Our target is a bacterial protein of the UPF0175 family, or possibly one domain of it. The site we are looking at consists of two helical stretches and the loop that joins them.

Here is the target's sequence: MSLLLDIPDTVLEAMRIPPQERAQRLKTELAVLLYAQGILPFSKACELAGMSRLEFSLLLGKRGIPRQYTEQDLQDDLNYAMRE

And here is the starting minibinder, 94 residues long: MSIMEKIEKVVEELAELAGDPKVQKQLRALLIIYEIVYYSPGLTKEQAKRYAKLTLEAMAEAISKVNKSEKAKELLKEIGELMNEEIDEKFAQQ

Here is the predicted structure of the unmutated complex.
């Protein structure tokens, strides 16, 4: 069962986001915020954003959101990239 | 042109040299991994260089499956030099 959010029209009209991009942008920003606050684990934040682990990792890095990037994380990402 | 932009350009030259769409996808994913390393807070300079070296070695492995030319080796060397330069610059500004 999915959660539906009702955002008032006056709030949507005030958004400086093209209408067709609003839903995805809201999901992305929620994923980043909920991950940064420790509410969602990394994999669920990726799922909410609709992003691969590499895409979401890069986004977090560019946003300056702290996370430990360990040698194991690197090895996992390298293995992922090198899959046939 | 920033060092990161130079790295992106040389990796794209390597991908074009590879030709094979699967290897091109691998090389572009490895570029993203280097960018993750670069933007990661909390790494020491030595860690960042070690992670960049491992990423470069994966690029070398990927291209070697389809191209072993001197041009491929030349591009890989250039990528490695640019990565080291960028990491040195990052930590010099702290």
């Amino acid at each position: 069962m999915s959660l539906l959010l009702d955002i008032p029209d006056t709030v949507l009209e005030a958004m400086r986001i093209p209408p067709q991009e609003r839903a995805q942008r809201l999901k992305t920003e929620l994923a980043v915020l909920l991950y940064a606050q420790g509410i969602l684990p990394f994999s669920k934040a990726c799922e909410l954003a609709g992003m691969s682990r590499l895409e979401f990792s890069l986004l977090l890095g560019k946003r300056g959101i702290p996370r430990q990037y360990t040698e194991q994380d690197l090895q996992d990402d390298l293995n992922y990239a090198m899959r046939e | 042109m920033s060092i990161m932009e130079k790295i992106e350009k040389v990796v794209e030259e390597l991908a074009e040299l590879a030709g094979d769409p699967k290897v091109q996808k691998q090389l572009r994913a490895l570029l993203i991994i280097y960018e993750i390393v670069y933007y990661s807070p909390g790494l020491t300079k030595e860690q960042a260089k070690r992670y960049a070296k491992l990423t470069l070695e994966a690029m070398a492995e990927a291209i070697s499956k389809v191209n072993k030319s001197e041009k491929a080796k030349e591009l890989l060397k250039e990528i490695g030099e640019l990565m080291n330069e960028e990491i040195d610059e990052k930590f010099a500004q702290q």

The binder's second helix lays Ile32, Ile33 and Ile36 against a hydrophobic patch around the target's Leu54. From its third helix, Tyr51 reaches the target's Tyr69 and Leu74, while Arg50 forms a salt bridge with target Glu71.

Each round mutates the best binder so far, the incumbent. Every structure and outcome comes from a prediction and its score, with nothing measured at the bench.

We begin with arginine in place of Ile33 and tryptophan in place of Ile36. Predicted affinity falls sharply. Both isoleucines rest on target Leu54, and without them the binder cannot be placed reliably. A charge and a bulky ring probably suit this patch poorly, though we cannot divide the blame.

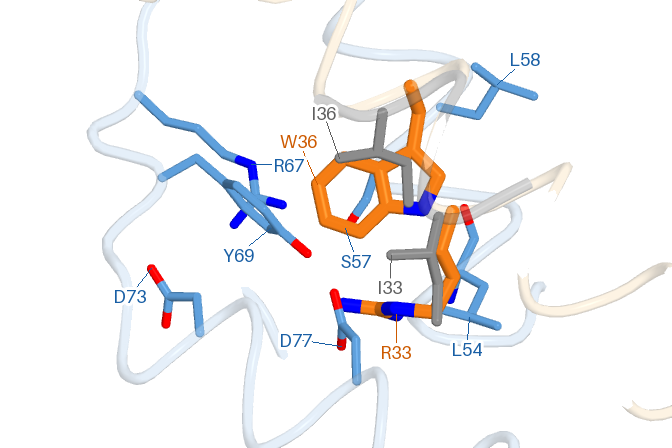
Arg33 and Trp36, laid onto the earlier pose near target Leu54, Leu58 and Asp77, with old side chains gray, new ones orange and target residues blue. Throughout, dashed lines are the polar contacts of just the one model drawn; the text goes by what most predictions agree on, which may be fewer bonds.

Round two puts isoleucine in place of Leu30 and methionine in place of Leu43, and the modelled interaction gets weaker. Position 30 shifts from target Ala81 to Leu78, which the binder's Thr55 now leaves. Met43 and the binder's Val37 both settle against target Tyr69, so new contacts alone do not guarantee progress.

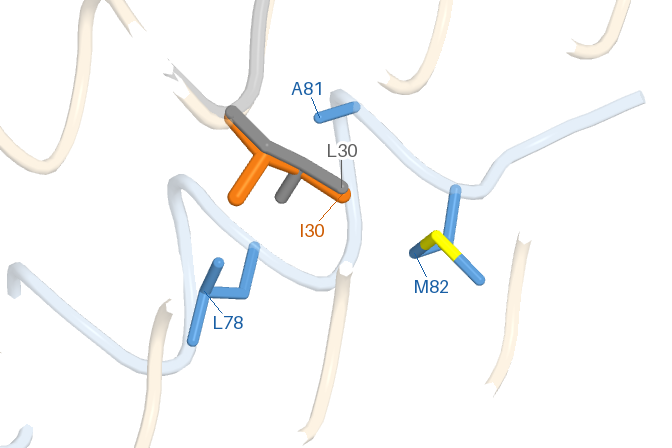
Isoleucine in place of Leu30, beside target Leu78, Ala81 and Met82.

Next come glutamine in place of Glu35 and glutamate in place of Lys45, a pair predicted to be neutral. Gln35 leans more fully on target Leu58, while position 45 has no lasting contact with either charge. We keep the starting design.

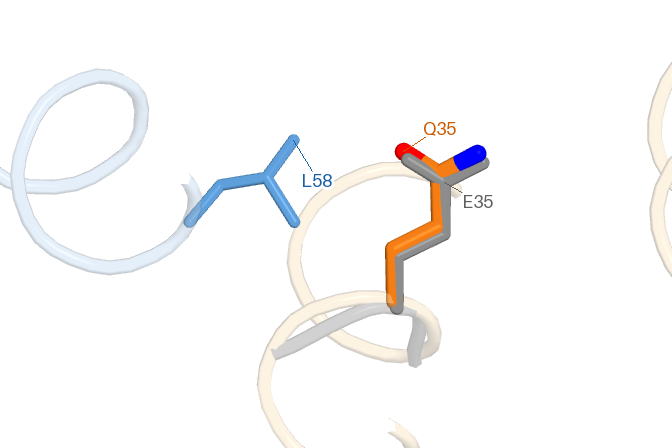
Glutamine in place of Glu35, beside target Leu58.

In round four we have tryptophan in place of Ile33 and aspartate in place of Ala62. This is computed to be strongly unfavorable, and no trustworthy arrangement of the complex emerges. Ile33 sits among target Leu54, Asp77 and Leu78, where tryptophan may be too large. Ala62 touches target Met82, a nonpolar neighbor with little to offer a carboxylate.

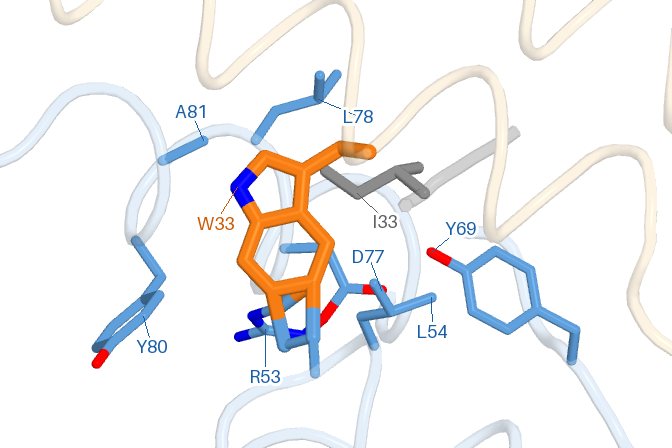
Tryptophan in place of Ile33, among target Leu54, Asp77, Leu78 and Ala81.

Round five brings phenylalanine in place of both Ile36 and Ser40, with tyrosine in place of Glu61. The variant is inferior by the score. Phe40 reaches target Arg67 and Tyr69, and Tyr61 stays on target Met82. But position 36 gives up target Leu54 and Leu58, and the binder's Tyr39 comes away from target Leu58, Gly61 and Lys62. The added rings may be propping the helices apart.

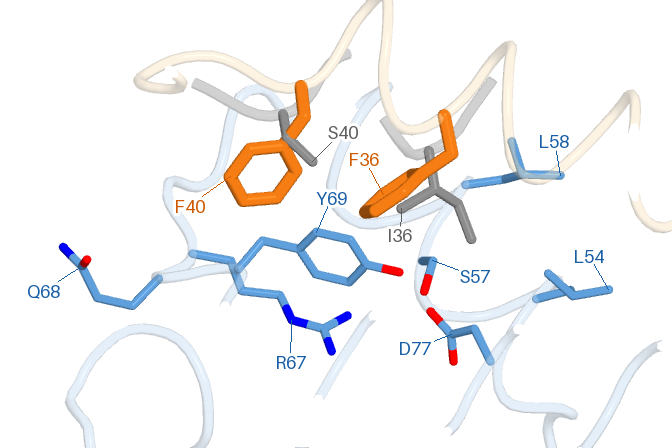
Phenylalanines in place of Ile36 and Ser40, near target Ser57, Leu58, Arg67 and Tyr69.

Round six tries asparagine in place of Ser40 and isoleucine in place of Thr55. Predicted affinity rises, giving us a new incumbent. In the binder's loop, Ser40 only grazes target Tyr69, whereas Asn40 hydrogen-bonds to the backbone of target Arg67. Its neighbor Pro41 now lies against target Gly64, Ile65 and Pro66. In the third helix, position 55 trades target Leu78 for Leu74. The amide plausibly draws the two loops together, although the more hydrophobic Ile55 may contribute too.

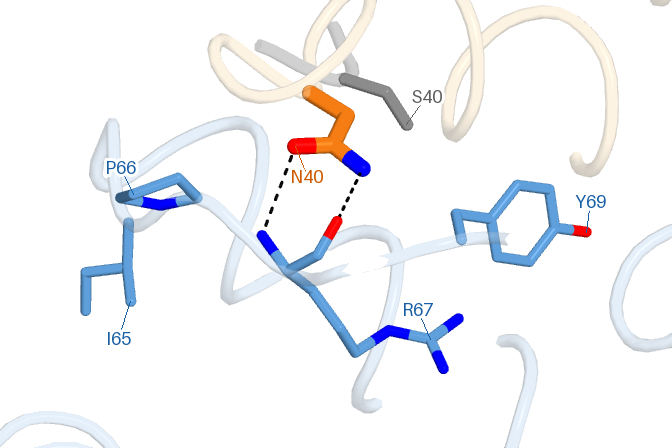
Asparagine in place of Ser40, with target Ile65, Pro66, Arg67 and Tyr69.

On that design, we put aspartate in place of Pro41 and phenylalanine in place of Leu43. The modelled interaction gets much weaker. Phe43 gains a hold on target Tyr69, but Asp41 keeps none of the proline's contacts. The binder's Asn40 also loses its hydrogen bond, and its Tyr51 parts from target Tyr69. Proline's rigid, nonpolar ring may support both the loop's shape and its fit.

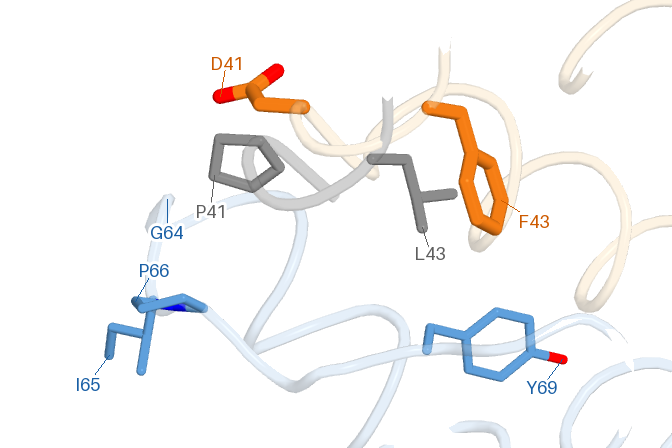
Aspartate in place of Pro41 and phenylalanine in place of Leu43, with target Gly64, Ile65, Pro66 and Tyr69.

Round eight, with valine in place of Ile36 and serine in place of Ala58, is predicted to be beneficial, and both mutations carry forward. The shorter valine keeps target Ser57 and Leu58 while releasing Leu54, which the binder's Ile32 picks up. Ser58, like the alanine, only brushes target Leu78 and Met82. Less bulk at 36 may seat the helix better, but the contacts offer no clear explanation.

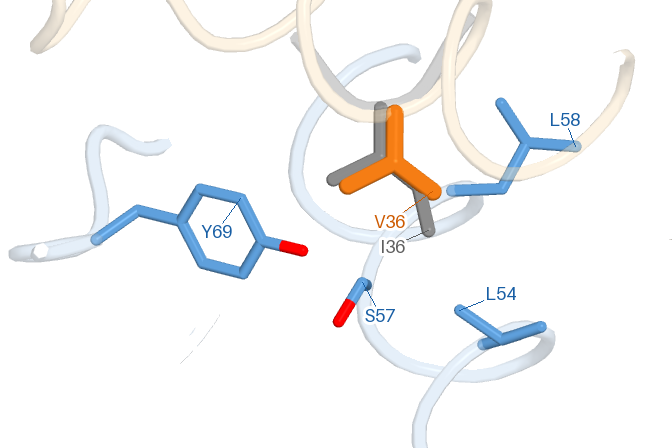
Valine in place of Ile36, among target Leu54, Ser57, Leu58 and Tyr69.

Round nine combines serine in place of Pro41, phenylalanine in place of Tyr51 and isoleucine in place of Ser58. Predicted affinity falls a long way. Ser41 hardly reaches the target's loop. Phe51 preserves the ring's packing but, lacking a hydroxyl, loses the hydrogen bonds to the backbone of target Tyr69 and Glu71. Ile58 meets target Met82 as the binder's Glu61 and Ala62 leave it. Any of these could be responsible.

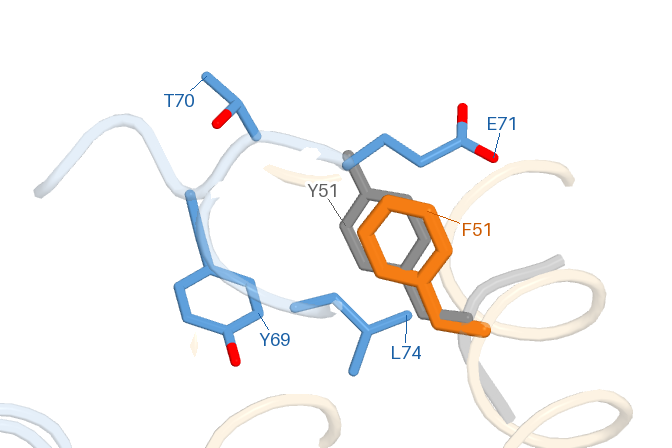
Phenylalanine in place of Tyr51, with target Tyr69, Thr70, Glu71 and Leu74.

Now consider alanine in place of both Pro41 and Tyr51. The result is far inferior by the score. Ala41 loses the target's loop, and Ala51 retains only a glancing touch on target Leu74, where tyrosine also covers Tyr69 through Glu71. Methyl groups seem too small to stand in for these rings, though their separate costs are unknown.

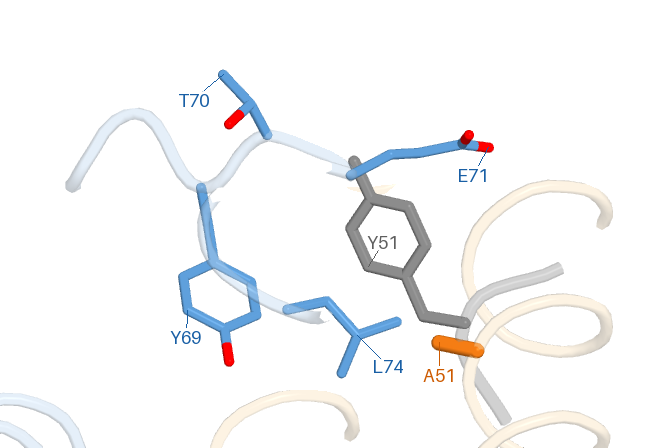
Alanine in place of Tyr51, with target Tyr69, Thr70, Glu71 and Leu74.

In round eleven, tyrosine in place of Ile33 and asparagine in place of Tyr51 are together predicted to be severely deleterious. Tyr33 holds target Leu54 and Asp77 but loses Leu78. Asn51 touches only target Leu74 and makes none of the tyrosine's backbone hydrogen bonds, presumably because its amide cannot reach that far.

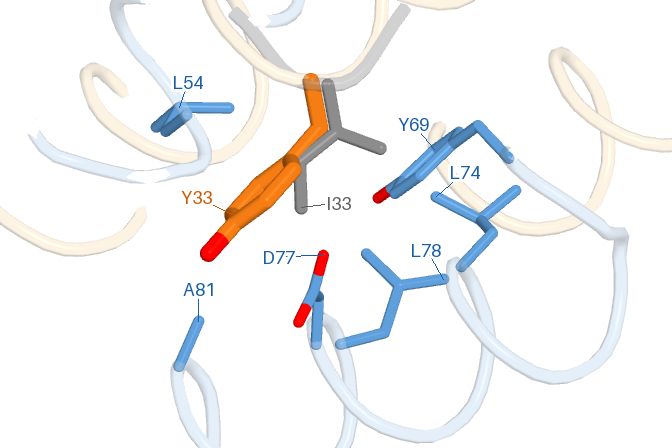
Tyrosine in place of Ile33, among target Leu54, Asp77 and Leu78.

Round twelve has glutamate in place of Lys53, lysine in place of Glu61 and aspartate in place of Glu70. Predicted affinity is essentially unchanged, and the incumbent stays. Positions 53 and 70 have no persistent contact before or after, and Lys61 merely loosens the touch on target Met82, which suggests that this contact matters little.

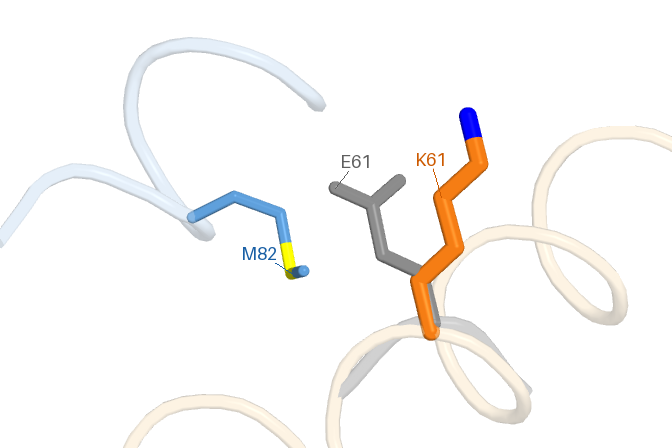
Lysine in place of Glu61, beside target Met82.

Round thirteen introduces threonine in place of Ala29, tyrosine in place of Leu30 and isoleucine in place of Gly42. The modelled interaction gets stronger, and this becomes the incumbent. Thr29 stays on target Ala81, while Tyr30 extends from that residue to target Leu78. Where glycine only skims target Pro66, Ile42 rests on it and on Gln68. The binder's Val36 and Val37 also gain target Tyr69, though its Glu61 and Ala62 leave target Met82. Broader hydrophobic coverage is a reasonable explanation, with the credit belonging to the set.

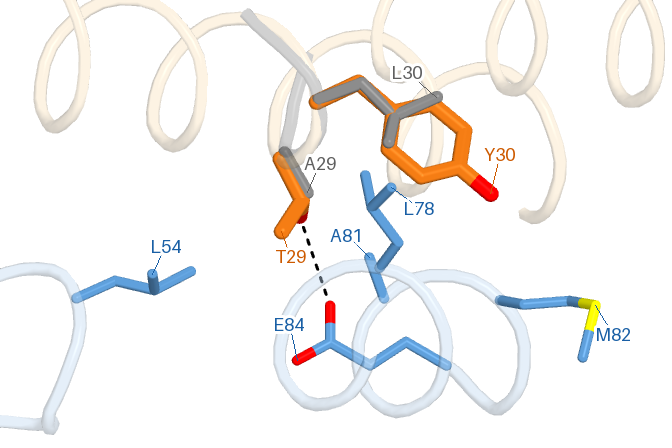
Tyrosine in place of Leu30 and threonine in place of Ala29, near target Leu78, Ala81 and Met82.

We move to tryptophan in place of Arg50 and leucine in place of Tyr51, which is computed to be highly unfavorable. The complex is too uncertain for us to read new contacts. Chemically, though, tryptophan cannot reproduce the salt bridge to target Glu71, and leucine offers neither the flat ring nor the hydroxyl of tyrosine.

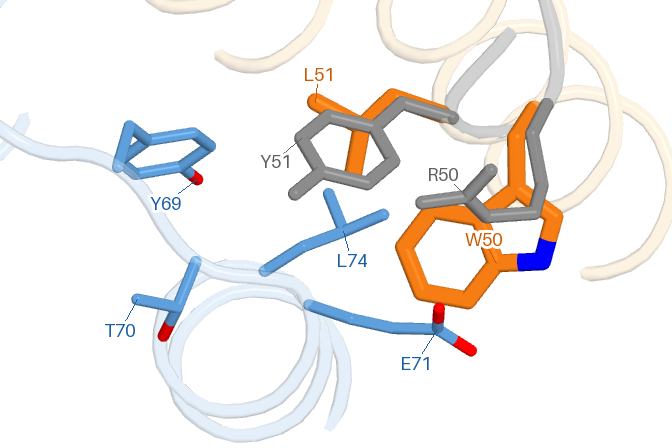
Tryptophan in place of Arg50 and leucine in place of Tyr51, laid onto the earlier pose beside target Tyr69, Glu71 and Leu74.

Round fifteen puts leucine in place of Tyr30 and phenylalanine in place of Tyr51. The pair is predicted to be neutral and is not adopted. Leu30 keeps target Ala81 but loses Leu78, while the binder's Glu61 and Ala62 return to target Met82. Phe51 again keeps the packing without the hydrogen bonds. Unless the mutations offset each other, the ring matters more than its hydroxyl, and the loss in round nine more likely comes from Ser41 or Ile58.

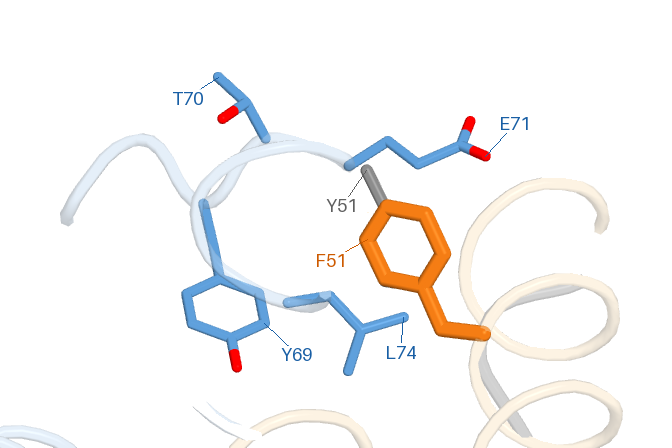
Phenylalanine in place of Tyr51, beside target Tyr69, Thr70, Glu71 and Leu74.

With glycine in place of Tyr39 and glutamine in place of Asn40, predicted affinity falls steeply. Glycine abandons target Leu58, Gly61 and Lys62, and may also loosen the end of the binder's helix. Gln40, one methylene longer than asparagine, lies against target Tyr69 and misses the hydrogen bond to Arg67. The binder's Pro41 slips off target Gly64 and Ile65 as well.

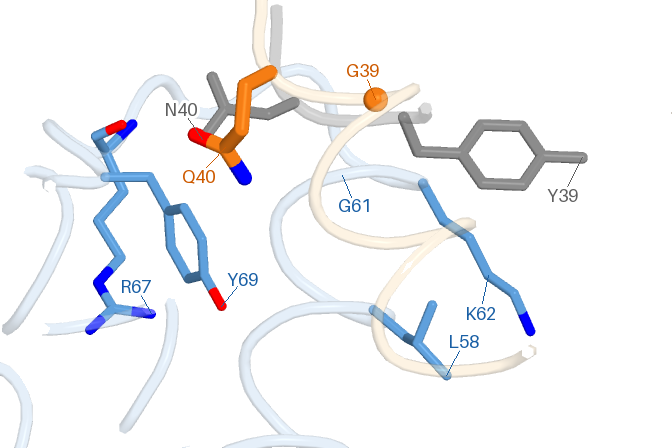
Glycine in place of Tyr39 and glutamine in place of Asn40, with target Leu58, Gly61, Lys62, Arg67 and Tyr69.

The best design overall is therefore the one from round thirteen, carrying Thr29, Tyr30, Val36, Asn40, Ile42, Ile55 and Ser58. It is far superior to the start by the score, and its interface is predicted with confidence.

Here is its sequence: MSIMEKIEKVVEELAELAGDPKVQKQLRTYLIIYEVVYYNPILTKEQAKRYAKLILESMAEAISKVNKSEKAKELLKEIGELMNEEIDEKFAQQ

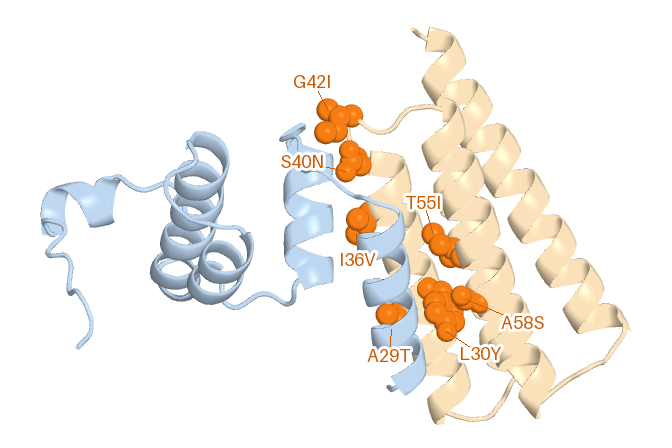
The whole final complex, with the target pale blue, the binder pale orange and side chains that differ from the start as orange spheres.

So what does this target want from a binder? Along the binder's second helix, the predictions favor compact, branched hydrophobic residues, Ile33 and Val36, against the target's Leu54, Leu58 and Leu78, with Tyr39 covering the end of that patch. In the binder's loop they favor a short amide at 40 to meet the backbone of target Arg67, proline at 41, and a nonpolar side chain at 42 against target Pro66. On the third helix they favor an aromatic ring at 51, accompanied by Arg50 near target Glu71 and Ile55 on target Leu74. Charge reversals appear tolerated at binder positions 45, 53 and 61.

The predictions argue against large rings at binder positions 33 and 36, a charge at 33, a nonaromatic residue at 51, and disturbing the run from Tyr39 to Pro41. Since every round changes several residues at once, each of these preferences is an inference from mutations seen in combination.